Mutational analysis of a minibinder against TsaE

The site on TsaE, a tRNA threonylcarbamoyladenosine biosynthesis protein from Alphaproteobacteria, posed a mixed chemical problem. Aromatic and aliphatic side chains lay among acidic residues and exposed backbone, so a binder had to cover nonpolar surface while accommodating the polar groups beside it.

Target sequence: MTGTTLACTLYSPAQTCDVARALAPRLGAGDVILVSGDVGAGKTHFARCLIQARLIAPEDVPSPTYTLVQTYPVPDGEVWHADLYRVTGPSEIIELGLTDAFDAAICLVEWPDRLGDLAPENALWLDLAMTDRPEMRRMTLRWRDPRWASRLEGLCDG

Starting binder, 82 residues in three helices: SREEARRLLLELIENQARRTKDVIRRRVERRARRGDGGGMSPEEARRLAERMFDFFYRRSRERLLEALDGDPEEVYLRLIAQ

The predicted pose of the binder on its target:
């Protein structure tokens, strides 16, 4: 099993959303995306766009800053959206059911360094980095599980 | 208004919390039925998960209310428009 990477430049928040919308229908139960980046890098915007692309009817997708975990029923299961910035230890992650969800749902996890050894080996790591141009982002994807090659085919080809 | 924004944000977050708790409960109960619940019955596992979620959410709700007392428009922008 060989890890690989993919990188592309997002010139606007609209392009961040376009990527999220393109990826959304390719995901299924057991797919975990670990979204890293500094405050303001667009992590929640990416996740919101992805979730909204899976919803049957539009609804607000607030940041899970206060709930830590929010779930969204979608036609073929559910999406878990988590923000681990305020997590104090791994027991909270387990008690909120997030580790069980990794095998059974689509999971979008912000601030994933808080997972430590709980991070699934089959996850997609997605980093959003700010640049010296304020609306521009550098998106870097890395993975070890070969499932992601087909999920990501053509994603950064514009 | 300020009072209306406060109420709508609390309603939104409360609805999200209820939905999340229901999902957690069902998954924990299903896991216990398969024998993965660490020796607890499905009912015991369900009740524990509900209590832990309620305890965590109650503390988190206190921080939300504190932020809303300061500037509910800023809270709205951070949670919804970010």
């Amino acid at each position: 099993m060989t890890g690989t990477t993919l990188a592309c430049t997002l010139y606007s928040p609209a392009q961040t959303c376009d990527v999220a919308r393109a990826l959304a229908p390719r995901l299924g139960a057991g797919d975990v995306i670990l979204v890293s980046g500094d405050v303001g890098a667009g992590k929640t915007h990416f996740a919101r766009c992805l979730i909204q692309a899976r919803l049957i009817a539009p609804e607000d997708v607030p940041s899970p800053t206060y709930t830590l975990v929010q779930t969204y029923p979608v036609p073929d299961g559910e999406v878990w959206h988590a923000d681990l910035y305020r997590v104090t230890g791994p027991s909270e992650i387990i008690e909120l059911g997030l580790t069980d969800a990794f095998d059974a749902a689509i999971c979008l996890v912000e601030w994933p360094d808080r997972l430590g050894d709980l991070a699934p080996e089959n996850a997609l790591w997605l980093d959003l980095a700010m640049t010296d141009r304020p609306e521009m982002r550098r998106m870097t994807l890395r993975w070890r599980d070969p499932r992601w090659a087909s999920r990501l085919e053509g994603l950064c080809d514009g | 208004s300020r009072e209306e924004a406060r109420r709508l944000l609390l309603e939104l977050i409360e609805n999200q919390a209820r939905r999340t708790k229901d999902v957690i409960r069902r998954r924990v109960e299903r896991r216990a039925r398969r024998g993965d619940g660490g020796g607890m019955s499905p009912e015991e596992a369900r009740r524990l998960a509900e209590r832990m979620f309620d305890f965590f959410y109650r503390r988190s709700r206190e921080r939300l209310l504190e932020a809303l007392d300061g500037d509910p428009e800023e809270v709205y922008l951070r949670l919804i428009a970010q």

Every structure, gain, loss and neutral result described here was estimated by computation rather than measured. Each variant was made from the running best and compared with it. Residues belong to the binder unless labelled as target or TsaE residues.

1. The mutation p.Gln16Asn, in helix 1, produced a predicted gain. Gln16 had rested against target Pro62, Gln70 and Tyr72. Of these, the shorter asparagine kept only Gln70, but it added a hydrogen bond to the target Thr71 backbone, which may have outweighed the lost packing. This variant became the running best.

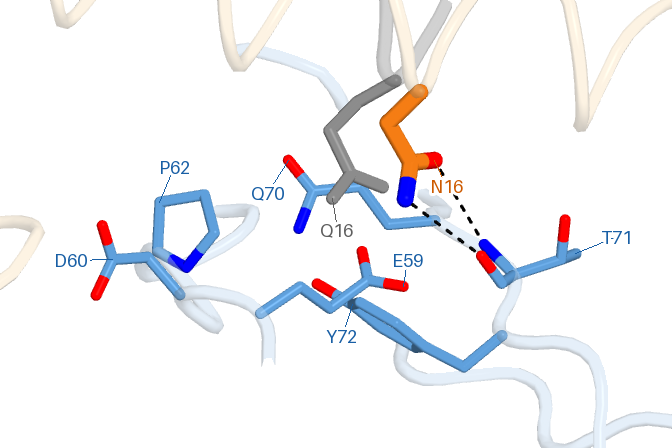
p.Gln16Asn near target Pro62, Gln70 and Thr71, with the old side chain gray, the new one orange and target residues blue. Dashes in these pictures mark polar contacts in a single prediction; the text counts only contacts that most of the models share.

2. With p.Leu12Val, in helix 1, the design was predicted to bind far worse. The smaller side chain touched target Pro62 instead of Asp60. That shift hardly explained the size of the loss, although valine's lower helix propensity may have contributed.

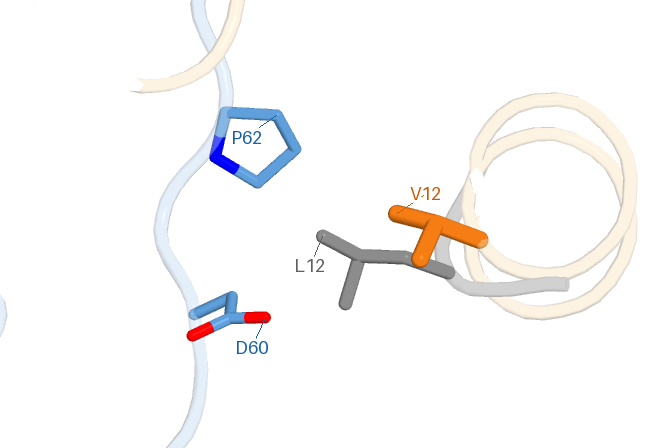
p.Leu12Val beside target Asp60 and Pro62.

3. Combining p.Leu12Met, p.Asn16Val, p.Arg19Phe and p.Arg63Ile gave a large predicted loss. The binder changed its pose: Met12 had no stable partner, while Val16 met target Thr67, Phe19 met target Pro62, Gln70 and Tyr72, and Ile63 met target Tyr66. Positions 16 and 19 lost their hydrogen bonds to the target Thr71 backbone, and the salt bridge to target Glu59 disappeared, plausibly releasing helix 1.

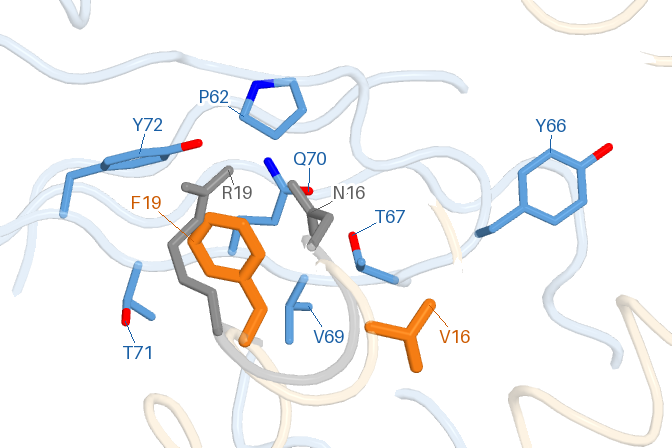
p.Arg19Phe and p.Asn16Val near target Thr67, Gln70 and Tyr72, with the old binder overlaid on the new pose.

4. The predicted effect of p.Leu64Asn, in helix 2, was strongly negative. Leu64 had lain against target Tyr66, and with asparagine the binder could not be placed reliably. A small polar amide was probably a poor cover for the aromatic ring.

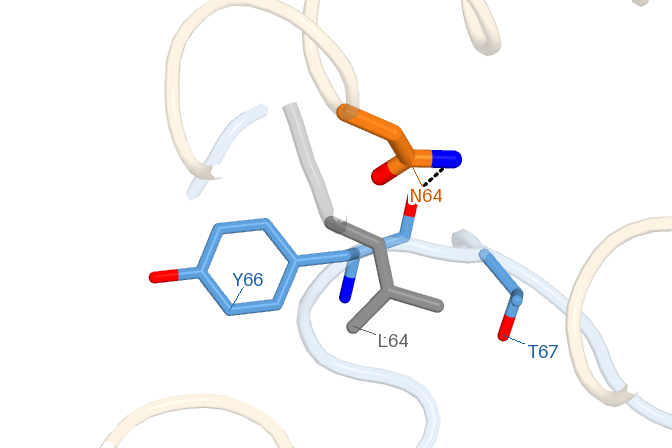
p.Leu64Asn beside target Tyr66 and Thr67.

5. A variant carrying p.Ile13Met, p.Ile24Val, p.Arg27Leu and p.Ser60Ala scored above the running best. Met13 reached target Pro62 as well as Thr67, and Val24 stayed on target Trp80. Leu27 exchanged a salt bridge with target Glu78 for packing against target Asp100 and Ala101. Ala60 still touched target Thr67 but lacked serine's hydrogen bond to the target Tyr66 backbone, and Arg59 lost its salt bridge to target Glu92. Added packing may have offset these polar losses. All four mutations were carried forward, their separate effects unknown.

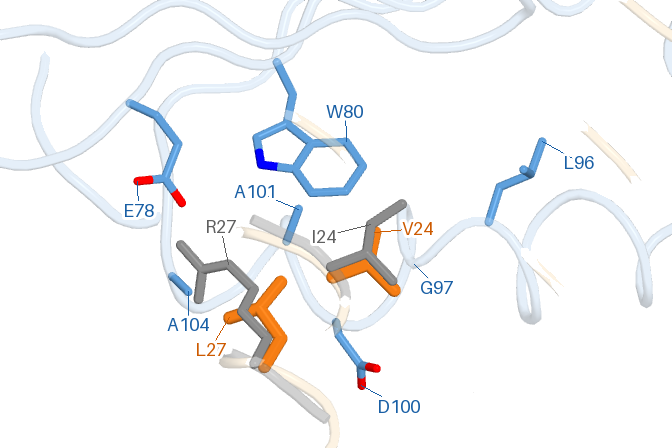
p.Arg27Leu and p.Ile24Val near target Glu78, Trp80, Asp100 and Ala101.

6. Together, p.Leu9Phe, p.Leu27Asn, p.Val28Ile and p.Leu64Asn were expected to hurt severely. No dependable complex emerged. Leu9 and Val28 had only grazed TsaE, whereas Leu27 had covered target Asp100 and Ala101, and Leu64 target Tyr66. Having been damaging alone, p.Leu64Asn may have sufficed.

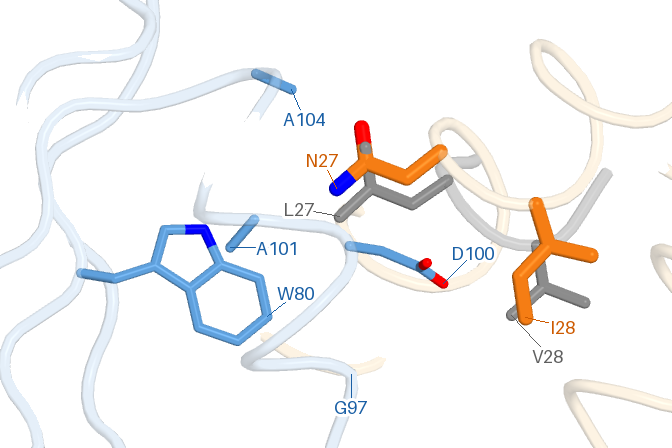
p.Leu27Asn and p.Val28Ile near target Trp80, Asp100 and Ala101.

7. The pair p.Leu27Phe and p.Leu64Lys scored far below the running best. The binding arrangement became uncertain. Lysine put a charge where leucine had met target Tyr66, and phenylalanine may have been too bulky near target Asp100, but the two effects were not separated.

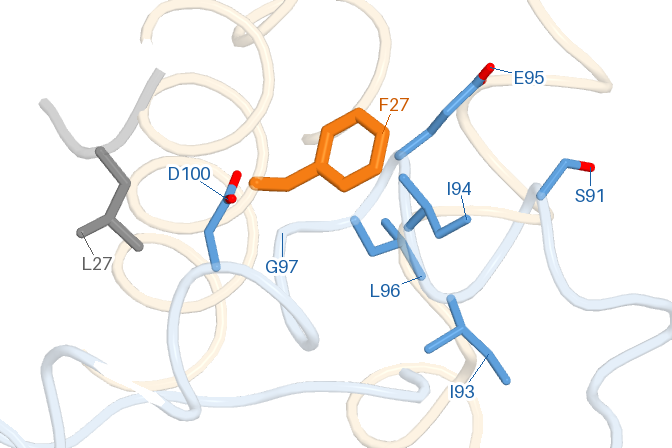
p.Leu27Phe near target Leu96, Gly97 and Asp100, with the variant overlaid on the earlier pose.

8. A large predicted loss followed p.Arg31Lys, p.Phe56Tyr, p.Tyr76Val and p.Gln82Ser. Lys31 preserved the salt bridge to target Asp100, while Tyr56 kept target Leu96 but left Glu92 and Glu95. Ser82 only brushed TsaE, and nearby Ile80 lost its contacts with target Arg48 and Pro62. Position 76 had no stable target contact before or after, so any effect there was probably indirect, perhaps through the seating of helix 3.

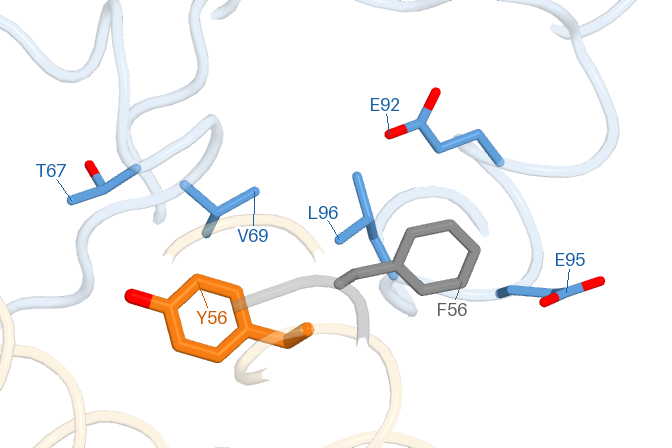
p.Phe56Tyr near target Glu92, Glu95 and Leu96.

9. The variant with p.Val23Ala and p.Leu79Phe was predicted to bind much worse. Ala23 retained target Trp80 but no longer reached Glu78. In helix 3, Phe79 kept target Tyr66 and the backbone pairing with target Ser63, and gained target Pro62, but its backbone lost the hydrogen bond to target Arg48. Either reduced packing at 23 or extra bulk at 79 could have been responsible.

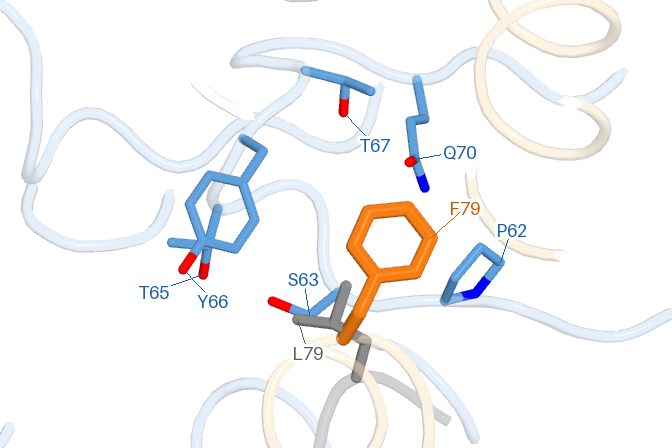
p.Leu79Phe near target Pro62, Ser63 and Tyr66.

10. On its own, p.Phe53Arg in helix 2 had a strongly negative predicted effect. Phe53 had contacted target Leu96, whereas arginine found no lasting partner on TsaE. Recovery of the salt bridge from Arg59 to target Glu92 did not compensate, suggesting that nonpolar packing mattered here.

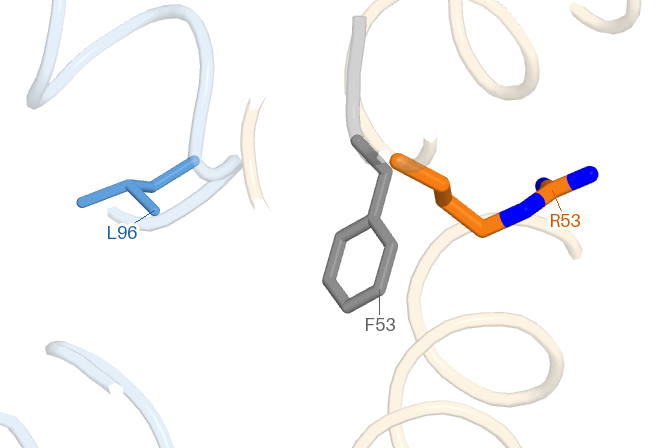
p.Phe53Arg beside target Leu96.

11. Introducing p.Arg30Thr, p.Arg31Tyr, p.Phe53Met and p.Phe56Leu left the design scoring far below the running best. Its position on TsaE was unresolved. Arg30 had been peripheral, so likelier causes were the removal of the charge paired with target Asp100 and of both rings that had met target Leu96.

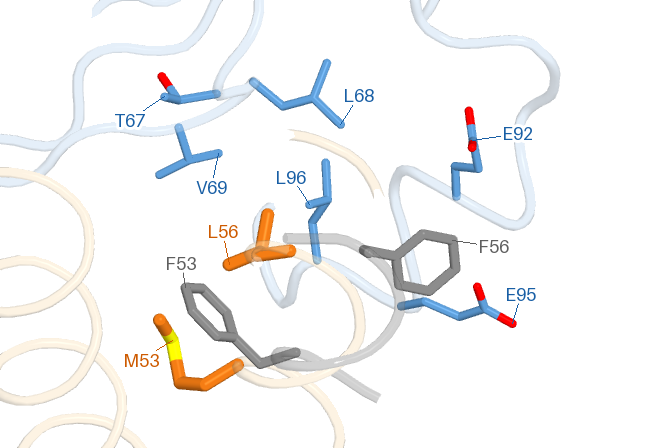
p.Phe56Leu and p.Phe53Met near target Glu92, Glu95 and Leu96.

12. The mutations p.Phe56Asp and p.Leu64Thr brought a large predicted loss. No reliable pose was found. Aspartate may have been repelled by target Glu92 and Glu95, against which Phe56 had rested, and threonine offered less nonpolar surface to target Tyr66.

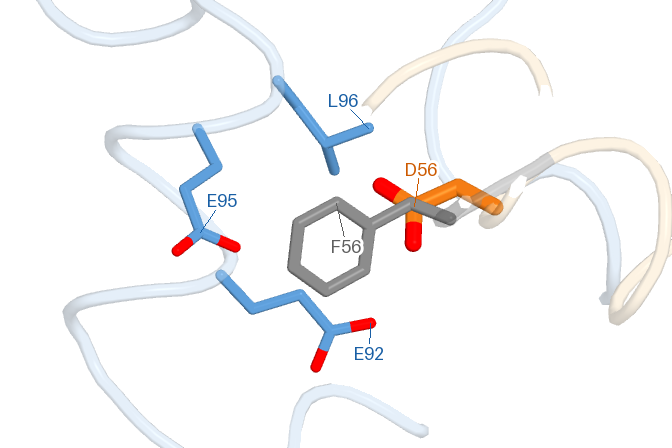
p.Phe56Asp near target Glu92, Glu95 and Leu96.

13. The single mutation p.Leu64Glu was expected to hurt greatly. As with asparagine at this position, the complex could not be modelled with confidence. Both results suggested that target Tyr66 needed a hydrophobic neighbour.

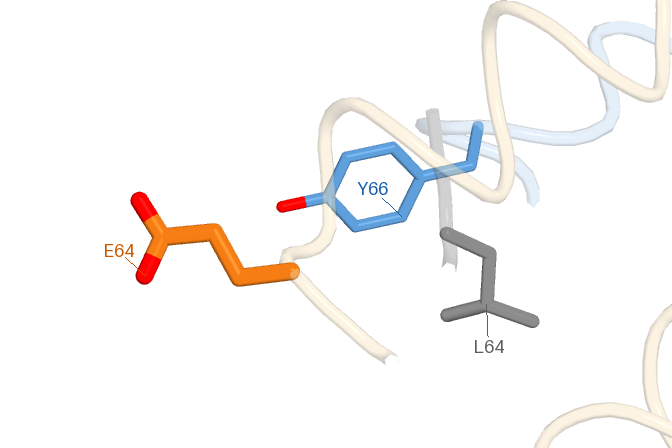
p.Leu64Glu beside target Tyr66, with the variant overlaid on the earlier pose.

14. For p.Val24Ile with p.Arg31Lys, both in helix 1, the predicted effect was positive. The restored Ile24 remained on target Trp80, and Lys31 packed against target Asp100 while keeping the salt bridge. Elsewhere, Val23 regained target Thr71 and Arg59 paired again with target Glu92, although Ala67 left target Tyr66. A closer fit along helix 1 was one possible explanation. Both mutations entered the running best.

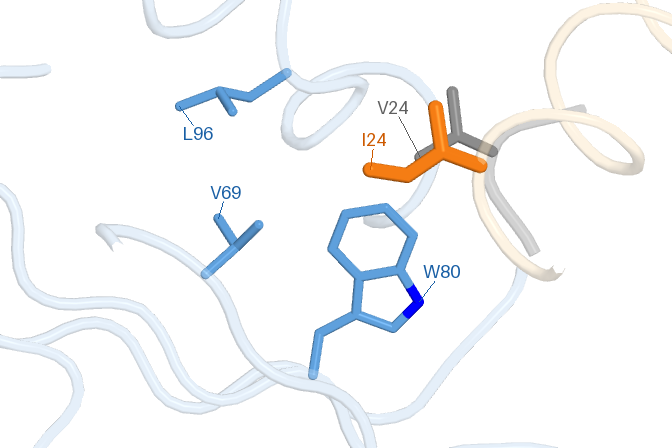
p.Val24Ile near target Val69, Trp80 and Leu96.

15. With p.Asn16Glu and p.Leu79Phe, predicted binding was far worse. No trustworthy pose remained. Asn16 had hydrogen-bonded to the target Thr71 backbone, and glutamate was longer, charged and without a side-chain donor. Leu79 had engaged target Arg48, Ser63 and Tyr66, and its replacement had also accompanied the loss in variant 9, so either mutation could have contributed.

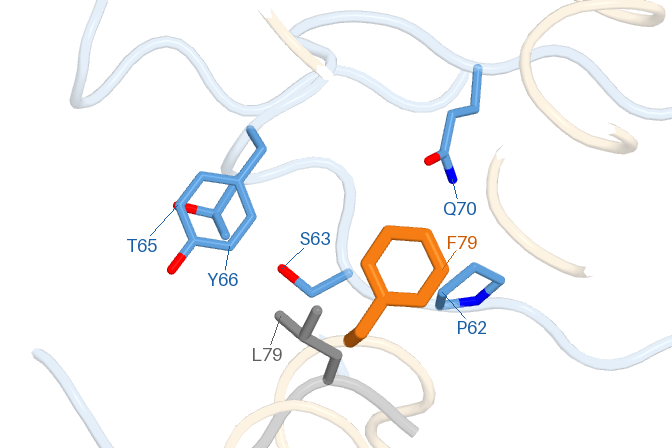
p.Leu79Phe near target Ser63 and Tyr66, with the variant overlaid on the earlier pose.

16. The predicted effect of p.Ile80Phe, in helix 3, was neutral. Phenylalanine maintained the contact with target Pro62, and its backbone gained a hydrogen bond to target Arg48. Further contacts, including Arg78 with target Thr65, brought no clear benefit. The position apparently had room for a ring, but the mutation was not retained.

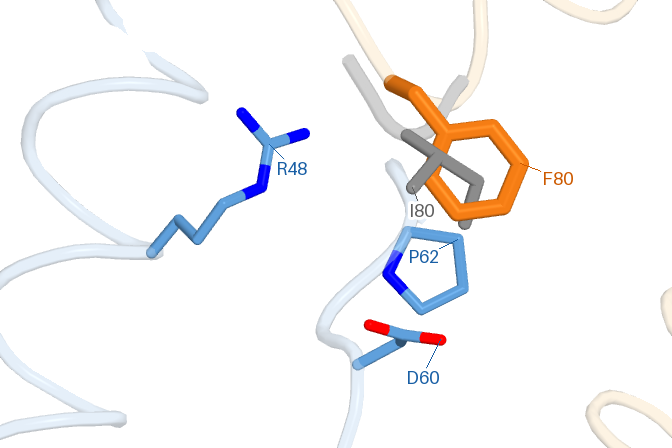
p.Ile80Phe near target Arg48, Asp60 and Pro62.

17. The set p.Asn16Ile, p.Leu27Met, p.Phe56Asn and p.Leu64Phe scored far below the running best. Met27 added target Gly97 to leucine's contacts, and Phe64 stayed on target Tyr66. Ile16 touched target Pro62 and Gln70 but lost the hydrogen bond to target Thr71. Asn56 kept target Leu96 while trading packing against target Glu92 and Glu95 for a hydrogen bond to the latter. Positions 16 and 56 were plausible, though unproven, sources of the loss.

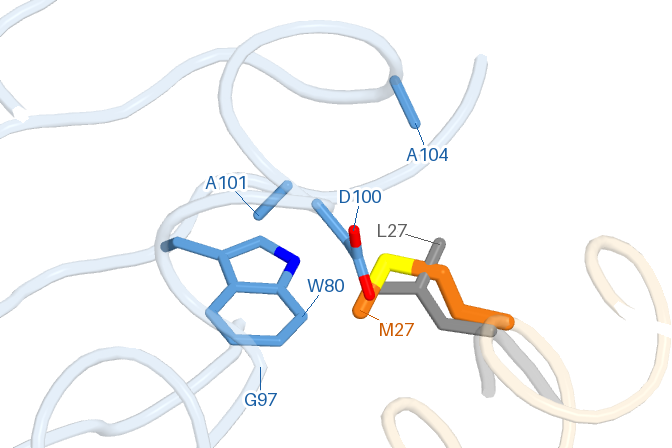
p.Leu27Met near target Trp80, Gly97, Asp100 and Ala101.

18. In helix 2, p.Arg59Leu with p.Arg63Pro caused a large predicted loss. Leu59 touched target Leu68, Arg86 and Glu92 but could not form the salt bridge, and position 63 moved from target Tyr66 to Arg86. Proline may have distorted the helix. The disturbance extended to helix 1, where Thr20 lost its hold on target Thr71.

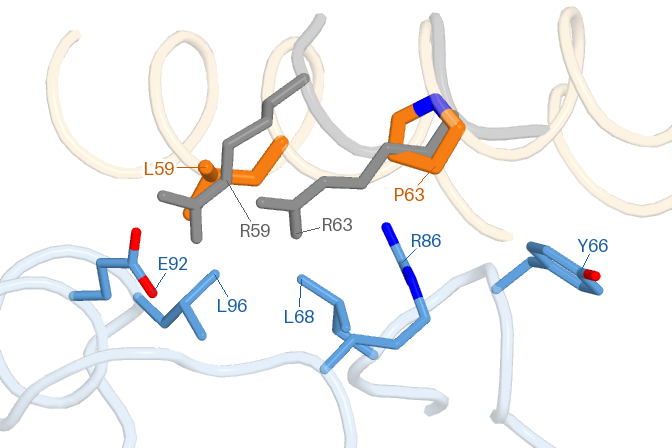
p.Arg59Leu and p.Arg63Pro near target Tyr66, Arg86 and Glu92, with the old binder overlaid on the new pose.

19. Pairing p.Phe56Tyr with p.Glu62Arg left predicted binding essentially unchanged. Tyr56 stayed on target Leu96 and hydrogen-bonded to the target Val69 backbone, while Phe55 took over the contacts with target Glu92 and Glu95. Position 62 had no stable target partner in either form. Losses along helix 1, including Ile24 against target Trp80, may have cancelled the gains, and neither mutation was kept.

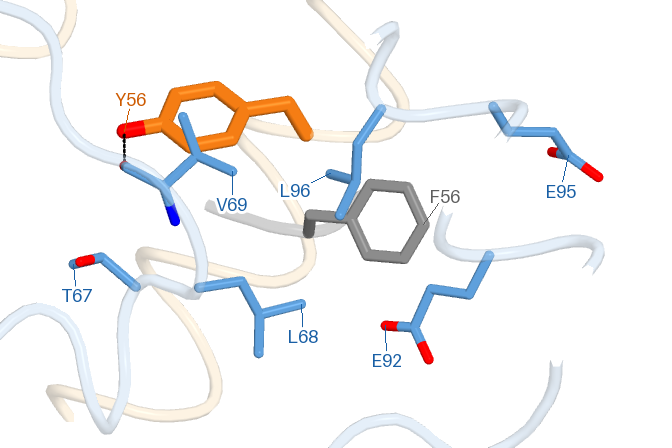
p.Phe56Tyr near target Val69, Glu92, Glu95 and Leu96.

The best design overall was variant 14, which had a confidently modelled interface and was predicted to bind far better than the starting design. It carried p.Ile13Met, p.Gln16Asn, p.Arg27Leu, p.Arg31Lys and p.Ser60Ala, with position 24 back at isoleucine.

Final sequence: SREEARRLLLELMENNARRTKDVIRRLVERKARRGDGGGMSPEEARRLAERMFDFFYRRARERLLEALDGDPEEVYLRLIAQ

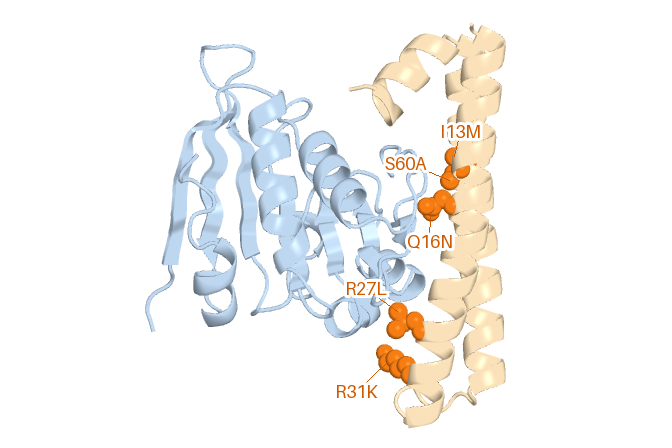
The final complex, with TsaE pale blue, the binder pale orange and side chains that differ from the start as orange spheres.

The predictions favored a binder that combined hydrogen bonds to target backbone with nonpolar packing and flanking positive charges. In helix 1, this meant polar Asn16, Arg19 and Thr20 along target Thr71, leucine at 12, and aliphatic residues at 23, 24 and 27 around target Trp80. Helix 2 fared best with phenylalanine at 53 and an aromatic ring at 56 near target Leu96, and with leucine at 64 against target Tyr66. In helix 3, Leu79 shared that tyrosine and bonded through its backbone to target Arg48 and Ser63, while position 80 accepted isoleucine or phenylalanine. Arg19, Lys31 and Arg59 paired with target Glu59, Asp100 and Glu92, respectively. Met13, Leu27, Lys31 and Ala60 were supported only as parts of combinations.

The predictions most clearly disfavored polar or charged residues at 64, arginine at 53 and valine at 12. Nonaromatic residues at 56, nonpolar or acidic residues at 16, phenylalanine at 79 and proline at 63 also accompanied large predicted losses, though always alongside other mutations.